# A nanobody against a Mycobacteriaceae SRPBCC family protein

The target is an SRPBCC family protein from Mycobacteriaceae: MILFERSFAYTPTLIWQVMVDPDLWSLQTNGFRPEVGCQYRITHPAIMGTRLLGTGDCTVVAADPGRLLAVEFVGAVREGDPARWTISHGLAATDGGTTVLTTHLDGVDIHDQSERVLLRIVTDSTARSLHLLNERLHTRH

The starting nanobody, numbered sequentially along its chain: QVQLQESGGGLVQAGGSLRLSCAASGSISSVNYVGWYRQAPGKQREFVAISFNGSTGYAGSVKGRFTISRDNAKNTVYLQMNSLEPEDTAVYYCNVLKDPEFYWGQGTQVTVSA

Computed backbone of the complex, before any changes:
Amino acid sequence: MILFERSFAYTPTLIWQVMVDPDLWSLQTNGFRPEVGCQYRITHPAIMGTRLLGTGDCTVVAADPGRLLAVEFVGAVREGDPARWTISHGLAATDGGTTVLTTHLDGVDIHDQSERVLLRIVTDSTARSLHLLNERLHTRH
Amino acid sequence: QVQLQESGGGLVQAGGSLRLSCAASGSISSVNYVGWYRQAPGKQREFVAISFNGSTGYAGSVKGRFTISRDNAKNTVYLQMNSLEPEDTAVYYCNVLKDPEFYWGQGTQVTVSA
């Protein structure tokens, strides 16, 4: 699913430099580096009435500067199958001098209540991070 | 709308190679995202490979053995699978993102015998 698709009036290289800053992302992130094979952990709220434990283990599967950042995400649960998502941030320059950032999620089970709750958490946190990305790009340039 | 059809699956001995193809019903030249996923019996579907705008990414378990590619003139996505292991046994699915939706193939079975 496409989570967000946004245009920025900046080059893919510049967006990348800000995007890979761990402090950009609103969910607490421990150990992130923009390097293939990097394993890191994120924390999110544990929500009563869900299977969610409040952590996810991530592995960077693509880190191509100015083009693609992709991770495998495994959301910890107390029982049953974990949330197993691929989260991708792709950058594509347009002919008009803008850059489109597309954030998409793959592997979401919309029929699982805990995965729907986690999807809302990730959607809200990503929206906040993309807003901060735009503010940081504007301040730098 | 895009329809996708995988082919090239089959039975192969461990250490062997297969090339999967994913034929699209329409042009994929404007498609920035293509991917391969697999599902083994009794397991969740899992990530195998992604290509976005010429950049590639692979699951750790297949990196160095599998290669995603595409041929826009043929409207086809490929997965070259080398050094196959029994653990690679699964149904393999391709997908493409044609804004705003993902489109999935029906899958092709790959079986790797010891």
């Amino acid at each position: 699913m496409i989570l967000f698709e946004r245009s920025f009036a900046y080059t893919p290289t510049l967006i990348w430099q800000v995007m890979v800053d761990p402090d950009l992302w609103s969910l607490q992130t421990n150990g992130f580096r923009p390097e293939v094979g990097c394993q890191y952990r994120i924390t999110h709220p544990a929500i009563m009435g869900t299977r969610l434990l409040g952590t996810g283990d991530c592995t960077v599967v693509a880190a191509d500067p100015g083009r693609l950042l992709a991770v495998e995400f495994v959301g910890a649960v107390r029982e049953g199958d974990p949330a197993r998502w691929t989260i991708s941030h792709g950058l594509a320059a347009t002919d008009g001098g803008t850059t489109v950032l597309t954030t998409h999620l793959d592997g979401v089970d919309i029929h699982d209540q805990s995965e729907r709750v986690l999807l809302r958490i990730v959607t809200d946190s990503t929206a906040r991070s993309l807003h901060l990305l735009n503010e940081r790009l504007h301040t730098r340039h | 709308q895009v329809q996708l059809q995988e082919s090239g699956g089959g039975l192969v001995q461990a250490g062997g190679s297969l090339r999967l193809s994913c034929a699209a019903s329409g042009s994929i030249s404007s498609v920035n995202y293509v991917g391969w996923y697999r599902q083994a019996p009794g397991k969740q579907r899992e990530f195998v490979a992604i290509s976005f705008n010429g950049s590639t990414g692979y699951a750790g378990s297949v990196k160095g053995r599998f290669t995603i590619s595409r041929d826009n003139a043929k409207n086809t996505v490929y997965l070259q699978m080398n050094s196959l292991e029994p653990e690679d046994t699964a149904v393999y699915y391709c997908n493409v993102l044609k804004d705003p939706e993902f489109y999935w193939g029906q899958g092709t079975q790959v079986t790797v015998s010891a």

All structures and outcomes here come from computation rather than experiment.

## CDR2 and its partner loops

Phe52Leu/Asp99Gly, applied to the starting nanobody, yields a much looser predicted binder. Originally, binder Phe52 lies against target Leu68, Gly90 and Leu91, while binder Asp99 rests on target Ile2, near the like charge of Glu5. The variant cannot be placed reliably, so the starting design remains the parent sequence.

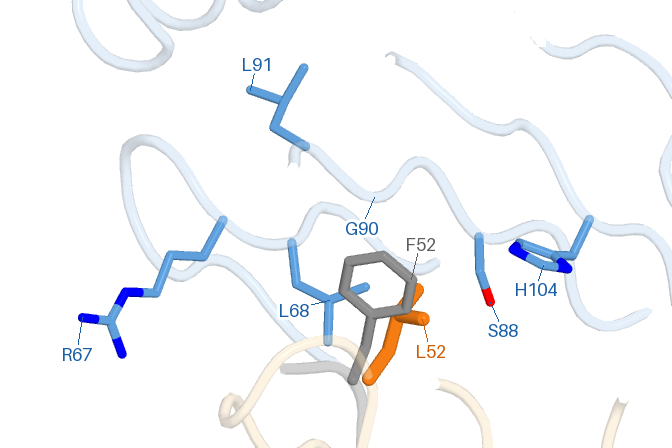
Phe52Leu, with the old side chain gray, the new one orange and target residues, including Leu68, Gly90 and Leu91, blue. Only one of the repeated predictions is pictured each time, with dashes for its possible hydrogen bonds; some don't hold up in repeat predictions, and the text doesn't count them.

Introduced into the parent sequence, Ser55Glu produces a large loss in predicted binding. The serine hydrogen-bonds to target Asp64 and nestles against Leu68. No dependable complex emerges with glutamate, which plausibly brings excess bulk and a repelling charge.

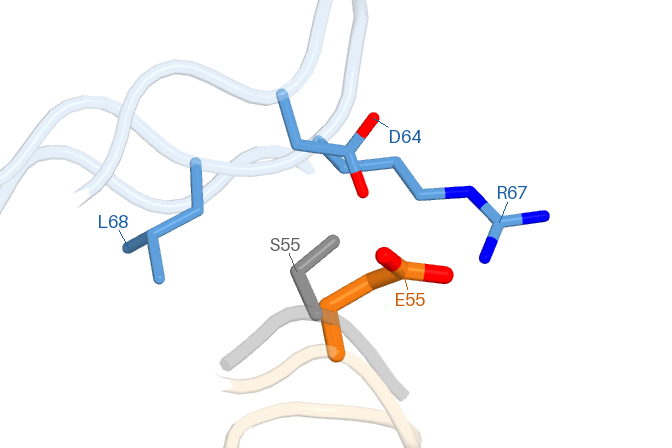
Ser55Glu, overlaid on the earlier pose beside target Asp64, Arg67 and Leu68.

Ser55Phe/Asn95Tyr is expected to render the nanobody far less potent at binding. Rings replace two small polar groups that hydrogen-bond to target Asp64 and Asp106, respectively. Either could crowd its site, but the model is too uncertain to say.

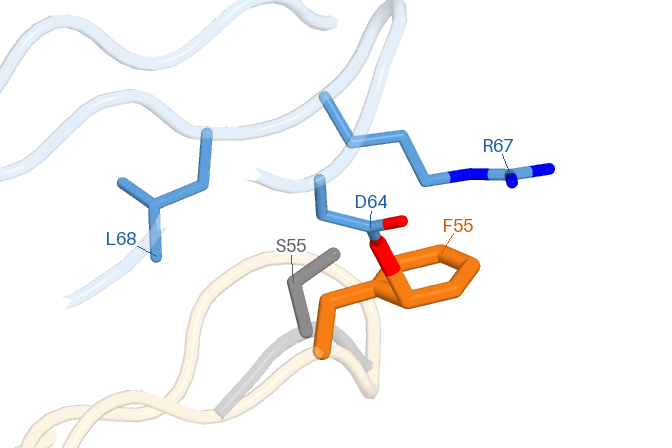
Ser55Phe beside target Asp64, Arg67 and Leu68.

Gly57Leu/Pro100Ser yields a much looser binder in the prediction, with no settled orientation. Binder Gly57 only grazes target Val61 and Ala62, as binder Pro100 does target Ile2. Such light contacts explain little; glycine and proline may instead be shaping their loops.

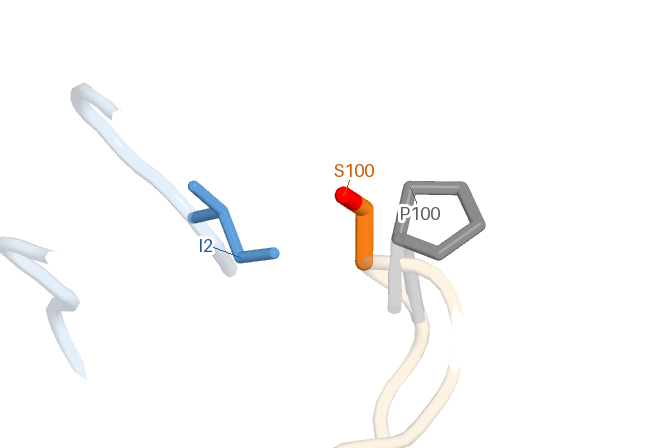
Pro100Ser, overlaid on the earlier pose near target Ile2.

In the parent sequence, Ala59Tyr produces a large computed loss in binding. The alanine just brushes target Glu72. A tyrosine ring may not fit there, although no trustworthy structure is available to show a clash.

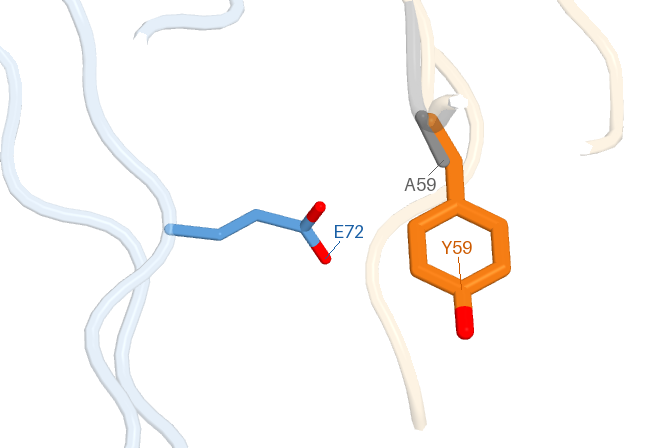
Ala59Tyr, overlaid on the earlier pose near target Glu72.

Phe52Leu alone is predicted to make the nanobody a far weaker binder. This mutation is therefore enough to unsettle the complex without Asp99Gly. Leucine is still hydrophobic, but probably cannot cover target Leu68, Gly90 and Leu91 as a flat ring does, especially where glycine leaves the strand bare.

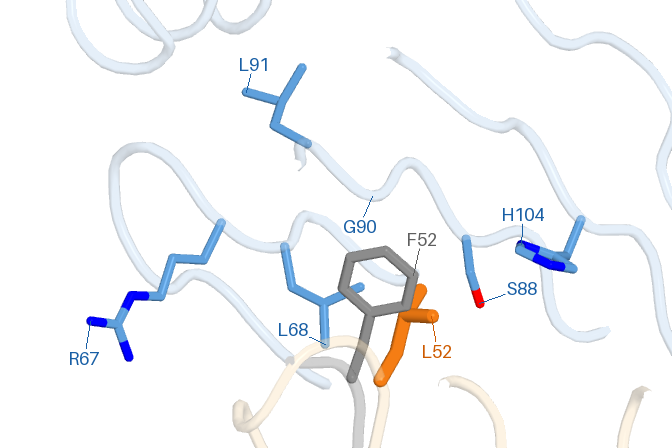
Phe52Leu among target Leu68, Ser88, Gly90 and Leu91.

Tyr33His/Leu97Phe, applied to the same parent, yields much looser modelled binding. Binder Tyr33 had leaned on target His104, and binder Leu97 on target Ile2. The variant has no clear placement, and either the smaller, more polar histidine or the bulkier phenylalanine could be responsible.

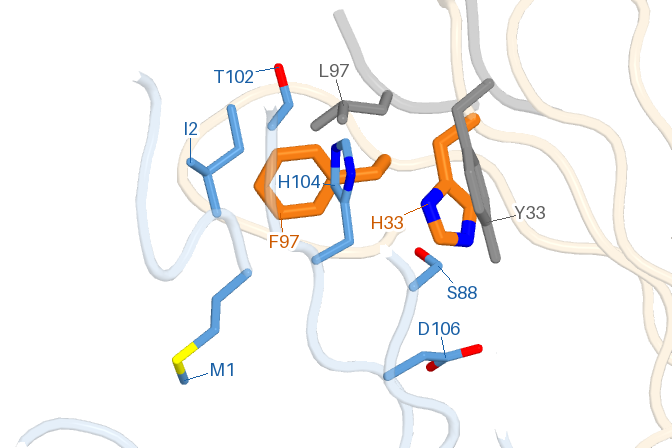
Tyr33His/Leu97Phe with target Ile2, Ser88, Thr102 and His104.

Introducing Ser55His/Leu97Thr produces a steep drop in predicted binding and leaves the docking uncertain. Histidine puts a ring where serine fitted against target Asp64, and threonine offers target Ile2 less hydrocarbon than leucine did. Their effects cannot be separated.

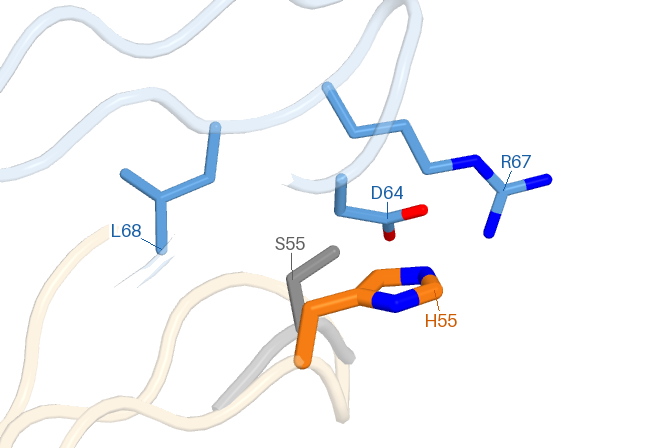
Ser55His beside target Asp64, Arg67 and Leu68.

Phe52Ser/Asp99Asn is expected to leave the nanobody far less able to bind. Asparagine removes the negative charge near target Glu5, but serine gives up the ring over target Leu68, Gly90 and Leu91, and no convincing complex forms. Given Phe52Leu, the missing ring is the likelier cause.

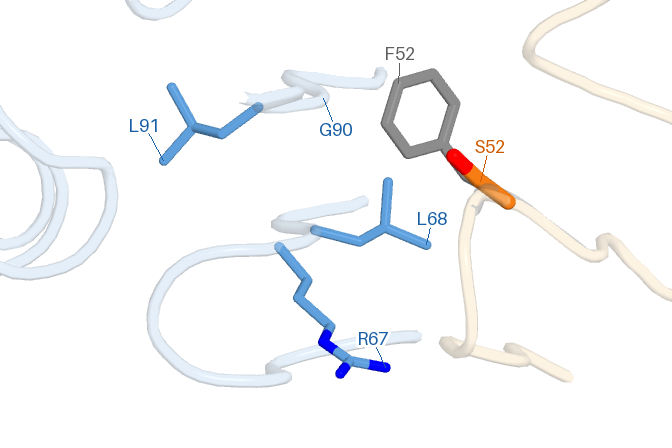
Phe52Ser, overlaid on the earlier pose by target Leu68, Gly90 and Leu91.

Phe52Leu/Phe102Asp yields a binder predicted to be about equivalent to the parent sequence, but docked differently. Binder residue 52 leaves the target's Leu68 patch for Phe4 and Thr123, while binder residue 102 trades target Met1 and His104 for a salt bridge with Arg116. This is no evidence that leucine suits the original site, and the starting design stays the parent.

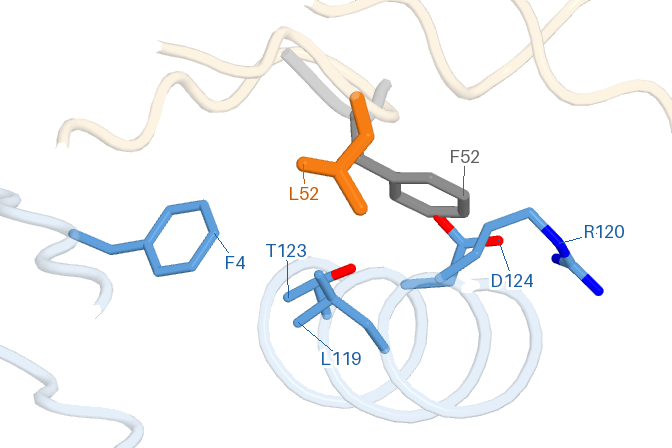
Phe52Leu, with the old binder overlaid on the new pose near target Phe4, Arg120 and Thr123.

## CDR1 and the target's sheet

Introduced into the parent sequence, Asn32Lys/Tyr33Phe produces a large gain in predicted binding. Binder Asn32 had no steady partner, whereas lysine reaches target Glu5 to form a salt bridge. Binder Phe33 keeps the contact with target His104 and adds Ser88 and Thr102, perhaps because the ring sits closer without its hydroxyl. Neither mutation can be credited alone, and both are carried forward.

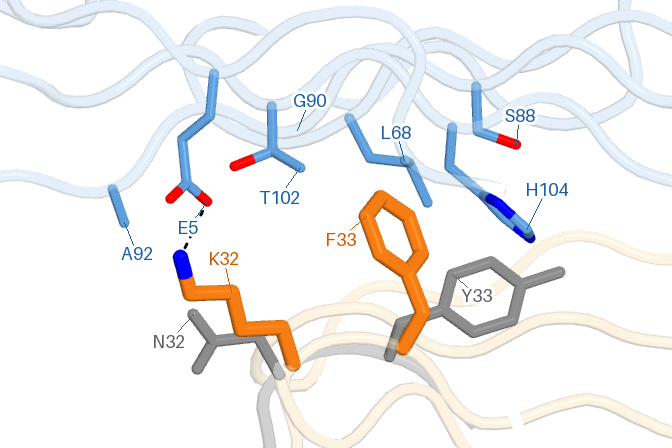
Asn32Lys/Tyr33Phe with target Glu5, Ser88, Thr102 and His104.

Gly57Ser/Asp99Glu is computed to render binding far weaker than in this new parent, with no reliable arrangement. Serine adds a side chain where glycine skims target Val61 and Ala62. The longer acid might approach target Glu5 or distract binder Lys32, but that is conjecture.

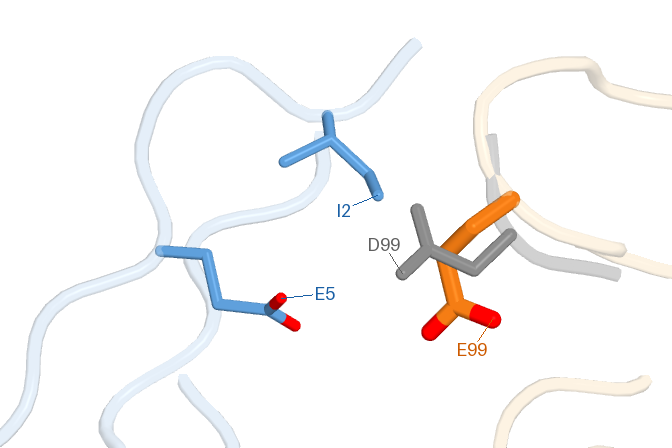
Asp99Glu, overlaid on the earlier pose near target Ile2 and Glu5.

Phe33Tyr/Ser55Thr yields a much looser predicted binder whose position is unresolved. It restores a hydroxyl to the ring lying on target Ser88, Thr102 and His104, and adds a methyl beside target Asp64 and Leu68. Both additions are small, suggesting that at least one site has little spare room.

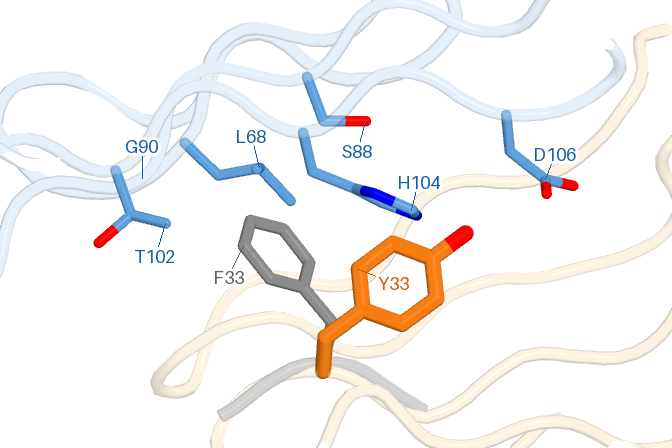
Phe33Tyr, overlaid on the earlier pose by target Ser88, Thr102 and His104.

## CDR2 along the Val61 and Leu68 strands

Placed in the parent sequence, Ser55Tyr/Tyr58Phe produces a large loss in modelled binding and no credible docking. Binder Tyr58 bonds to target Val61 through the backbone, which phenylalanine could also do. Suspicion therefore falls more on the ring replacing serine beside target Asp64, though neither mutation is isolated.

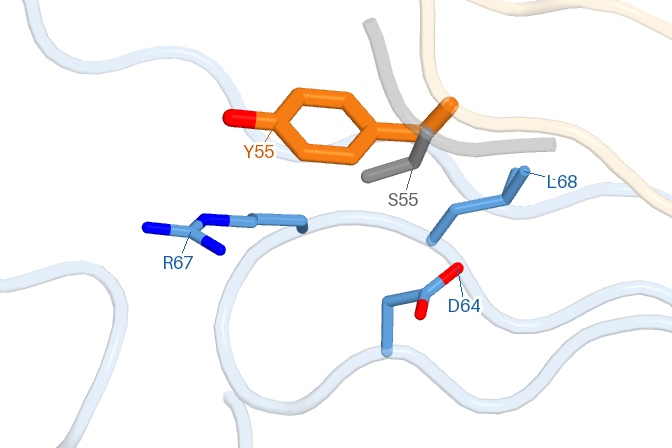
Ser55Tyr beside target Asp64, Arg67 and Leu68.

Asn53Asp/Ala59Lys is expected to leave the nanobody about equally potent at binding. Both positions previously made only glancing contacts. Now binder Asp53 makes a backbone hydrogen bond with target Arg67, and binder Lys59 pairs with target Glu72 but nears the positive Arg84. Meanwhile binder Lys32 loses its salt bridge to target Glu5 and settles against Ala92. Gains and losses seem to cancel, and the pair is not kept.

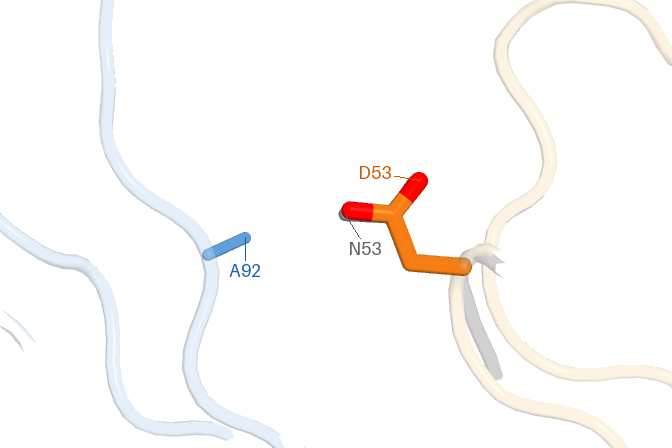
Asn53Asp near target Ala92.

Ser55Ala/Lys98Leu, applied to the parent sequence, yields a tighter predicted binder. Alanine gives up the hydrogen bond to target Asp64 yet stays against Asp64 and Leu68, and binder Asn53 gains a hydrogen bond to the backbone of target Leu91. Small size thus appears to matter more than the hydroxyl, consistent with every larger residue tried here. Binder residue 98 has no steady target contact before or after, but could contribute indirectly. Both mutations join the parent sequence.

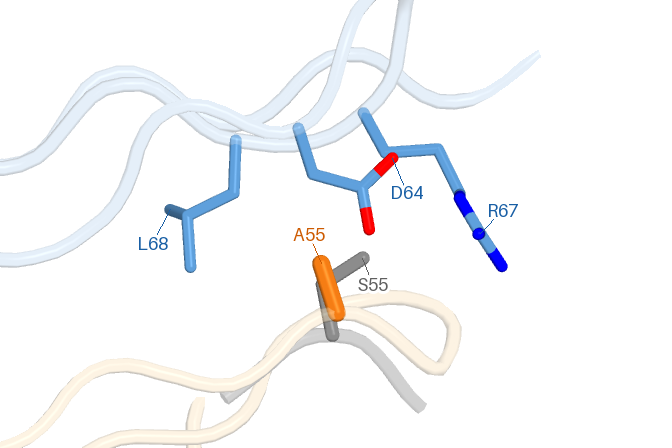
Ser55Ala beside target Asp64, Arg67 and Leu68.

## CDR3 at target His104

Introduced into that parent, Phe102Thr produces a gain in predicted binding and is kept. The phenylalanine lay against target Met1, Ile2 and His104; threonine instead hydrogen-bonds to His104. Binder Tyr37 and Asn95 gain hydrogen bonds to target Thr86 and Asp106, respectively, and binder Leu97 reaches target His104, although binder Trp104 loses contact with target Asp106. Removing the ring may let its neighbours settle onto the sheet.

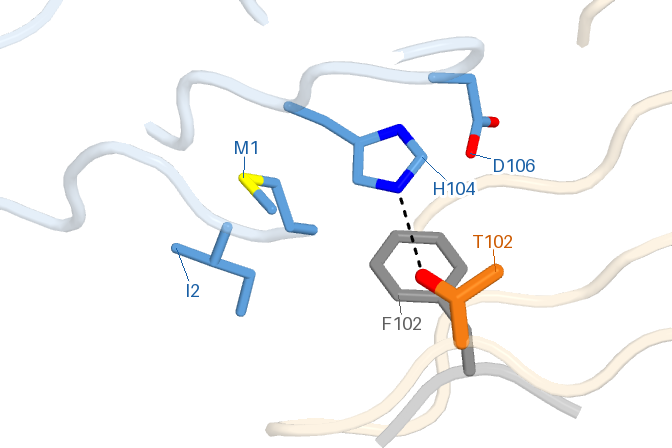
Phe102Thr with target Met1, Ile2, His104 and Asp106.

## The whole interface

The best design, Asn32Lys/Tyr33Phe/Ser55Ala/Lys98Leu/Phe102Thr, has a confidently modelled interface and is predicted to bind far better than the start: QVQLQESGGGLVQAGGSLRLSCAASGSISSVKFVGWYRQAPGKQREFVAISFNGATGYAGSVKGRFTISRDNAKNTVYLQMNSLEPEDTAVYYCNVLLDPETYWGQGTQVTVSA

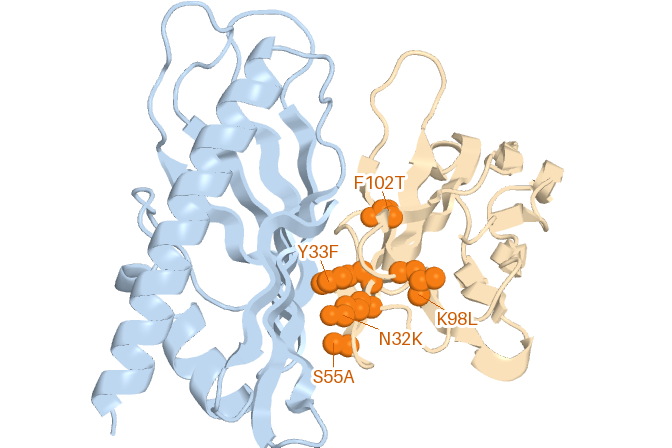
The final complex, with the target pale blue, the binder pale orange and side chains that differ from the start as orange spheres.

The predictions favor a binder that covers the target's strands with well-placed rings: Phe52 over target Leu68 and Gly90 to Ala92, and Phe33 against target Ser88, Thr102 and His104, accompanied by Lys32 facing target Glu5. They also favor a very small residue at binder position 55 and a compact hydrogen-bonding one, threonine, at 102.

Several unmutated binder residues support this arrangement. Tyr37 and Asn95 supply hydrogen bonds to target Asp106, Gln44 bonds to target Pro82 and Arg84, and Phe47 covers target Val61, Glu72 and Thr86. The backbone of binder Tyr58 pairs with target Val61.

On the binder, the predictions argue against losing the ring at 52, adding bulk or negative charge at 55, and placing tyrosine at 59. Replacing Gly57 or Asp99 also fares poorly, though only in paired mutations. A new salt bridge need not improve predicted binding when an existing one is lost along the way.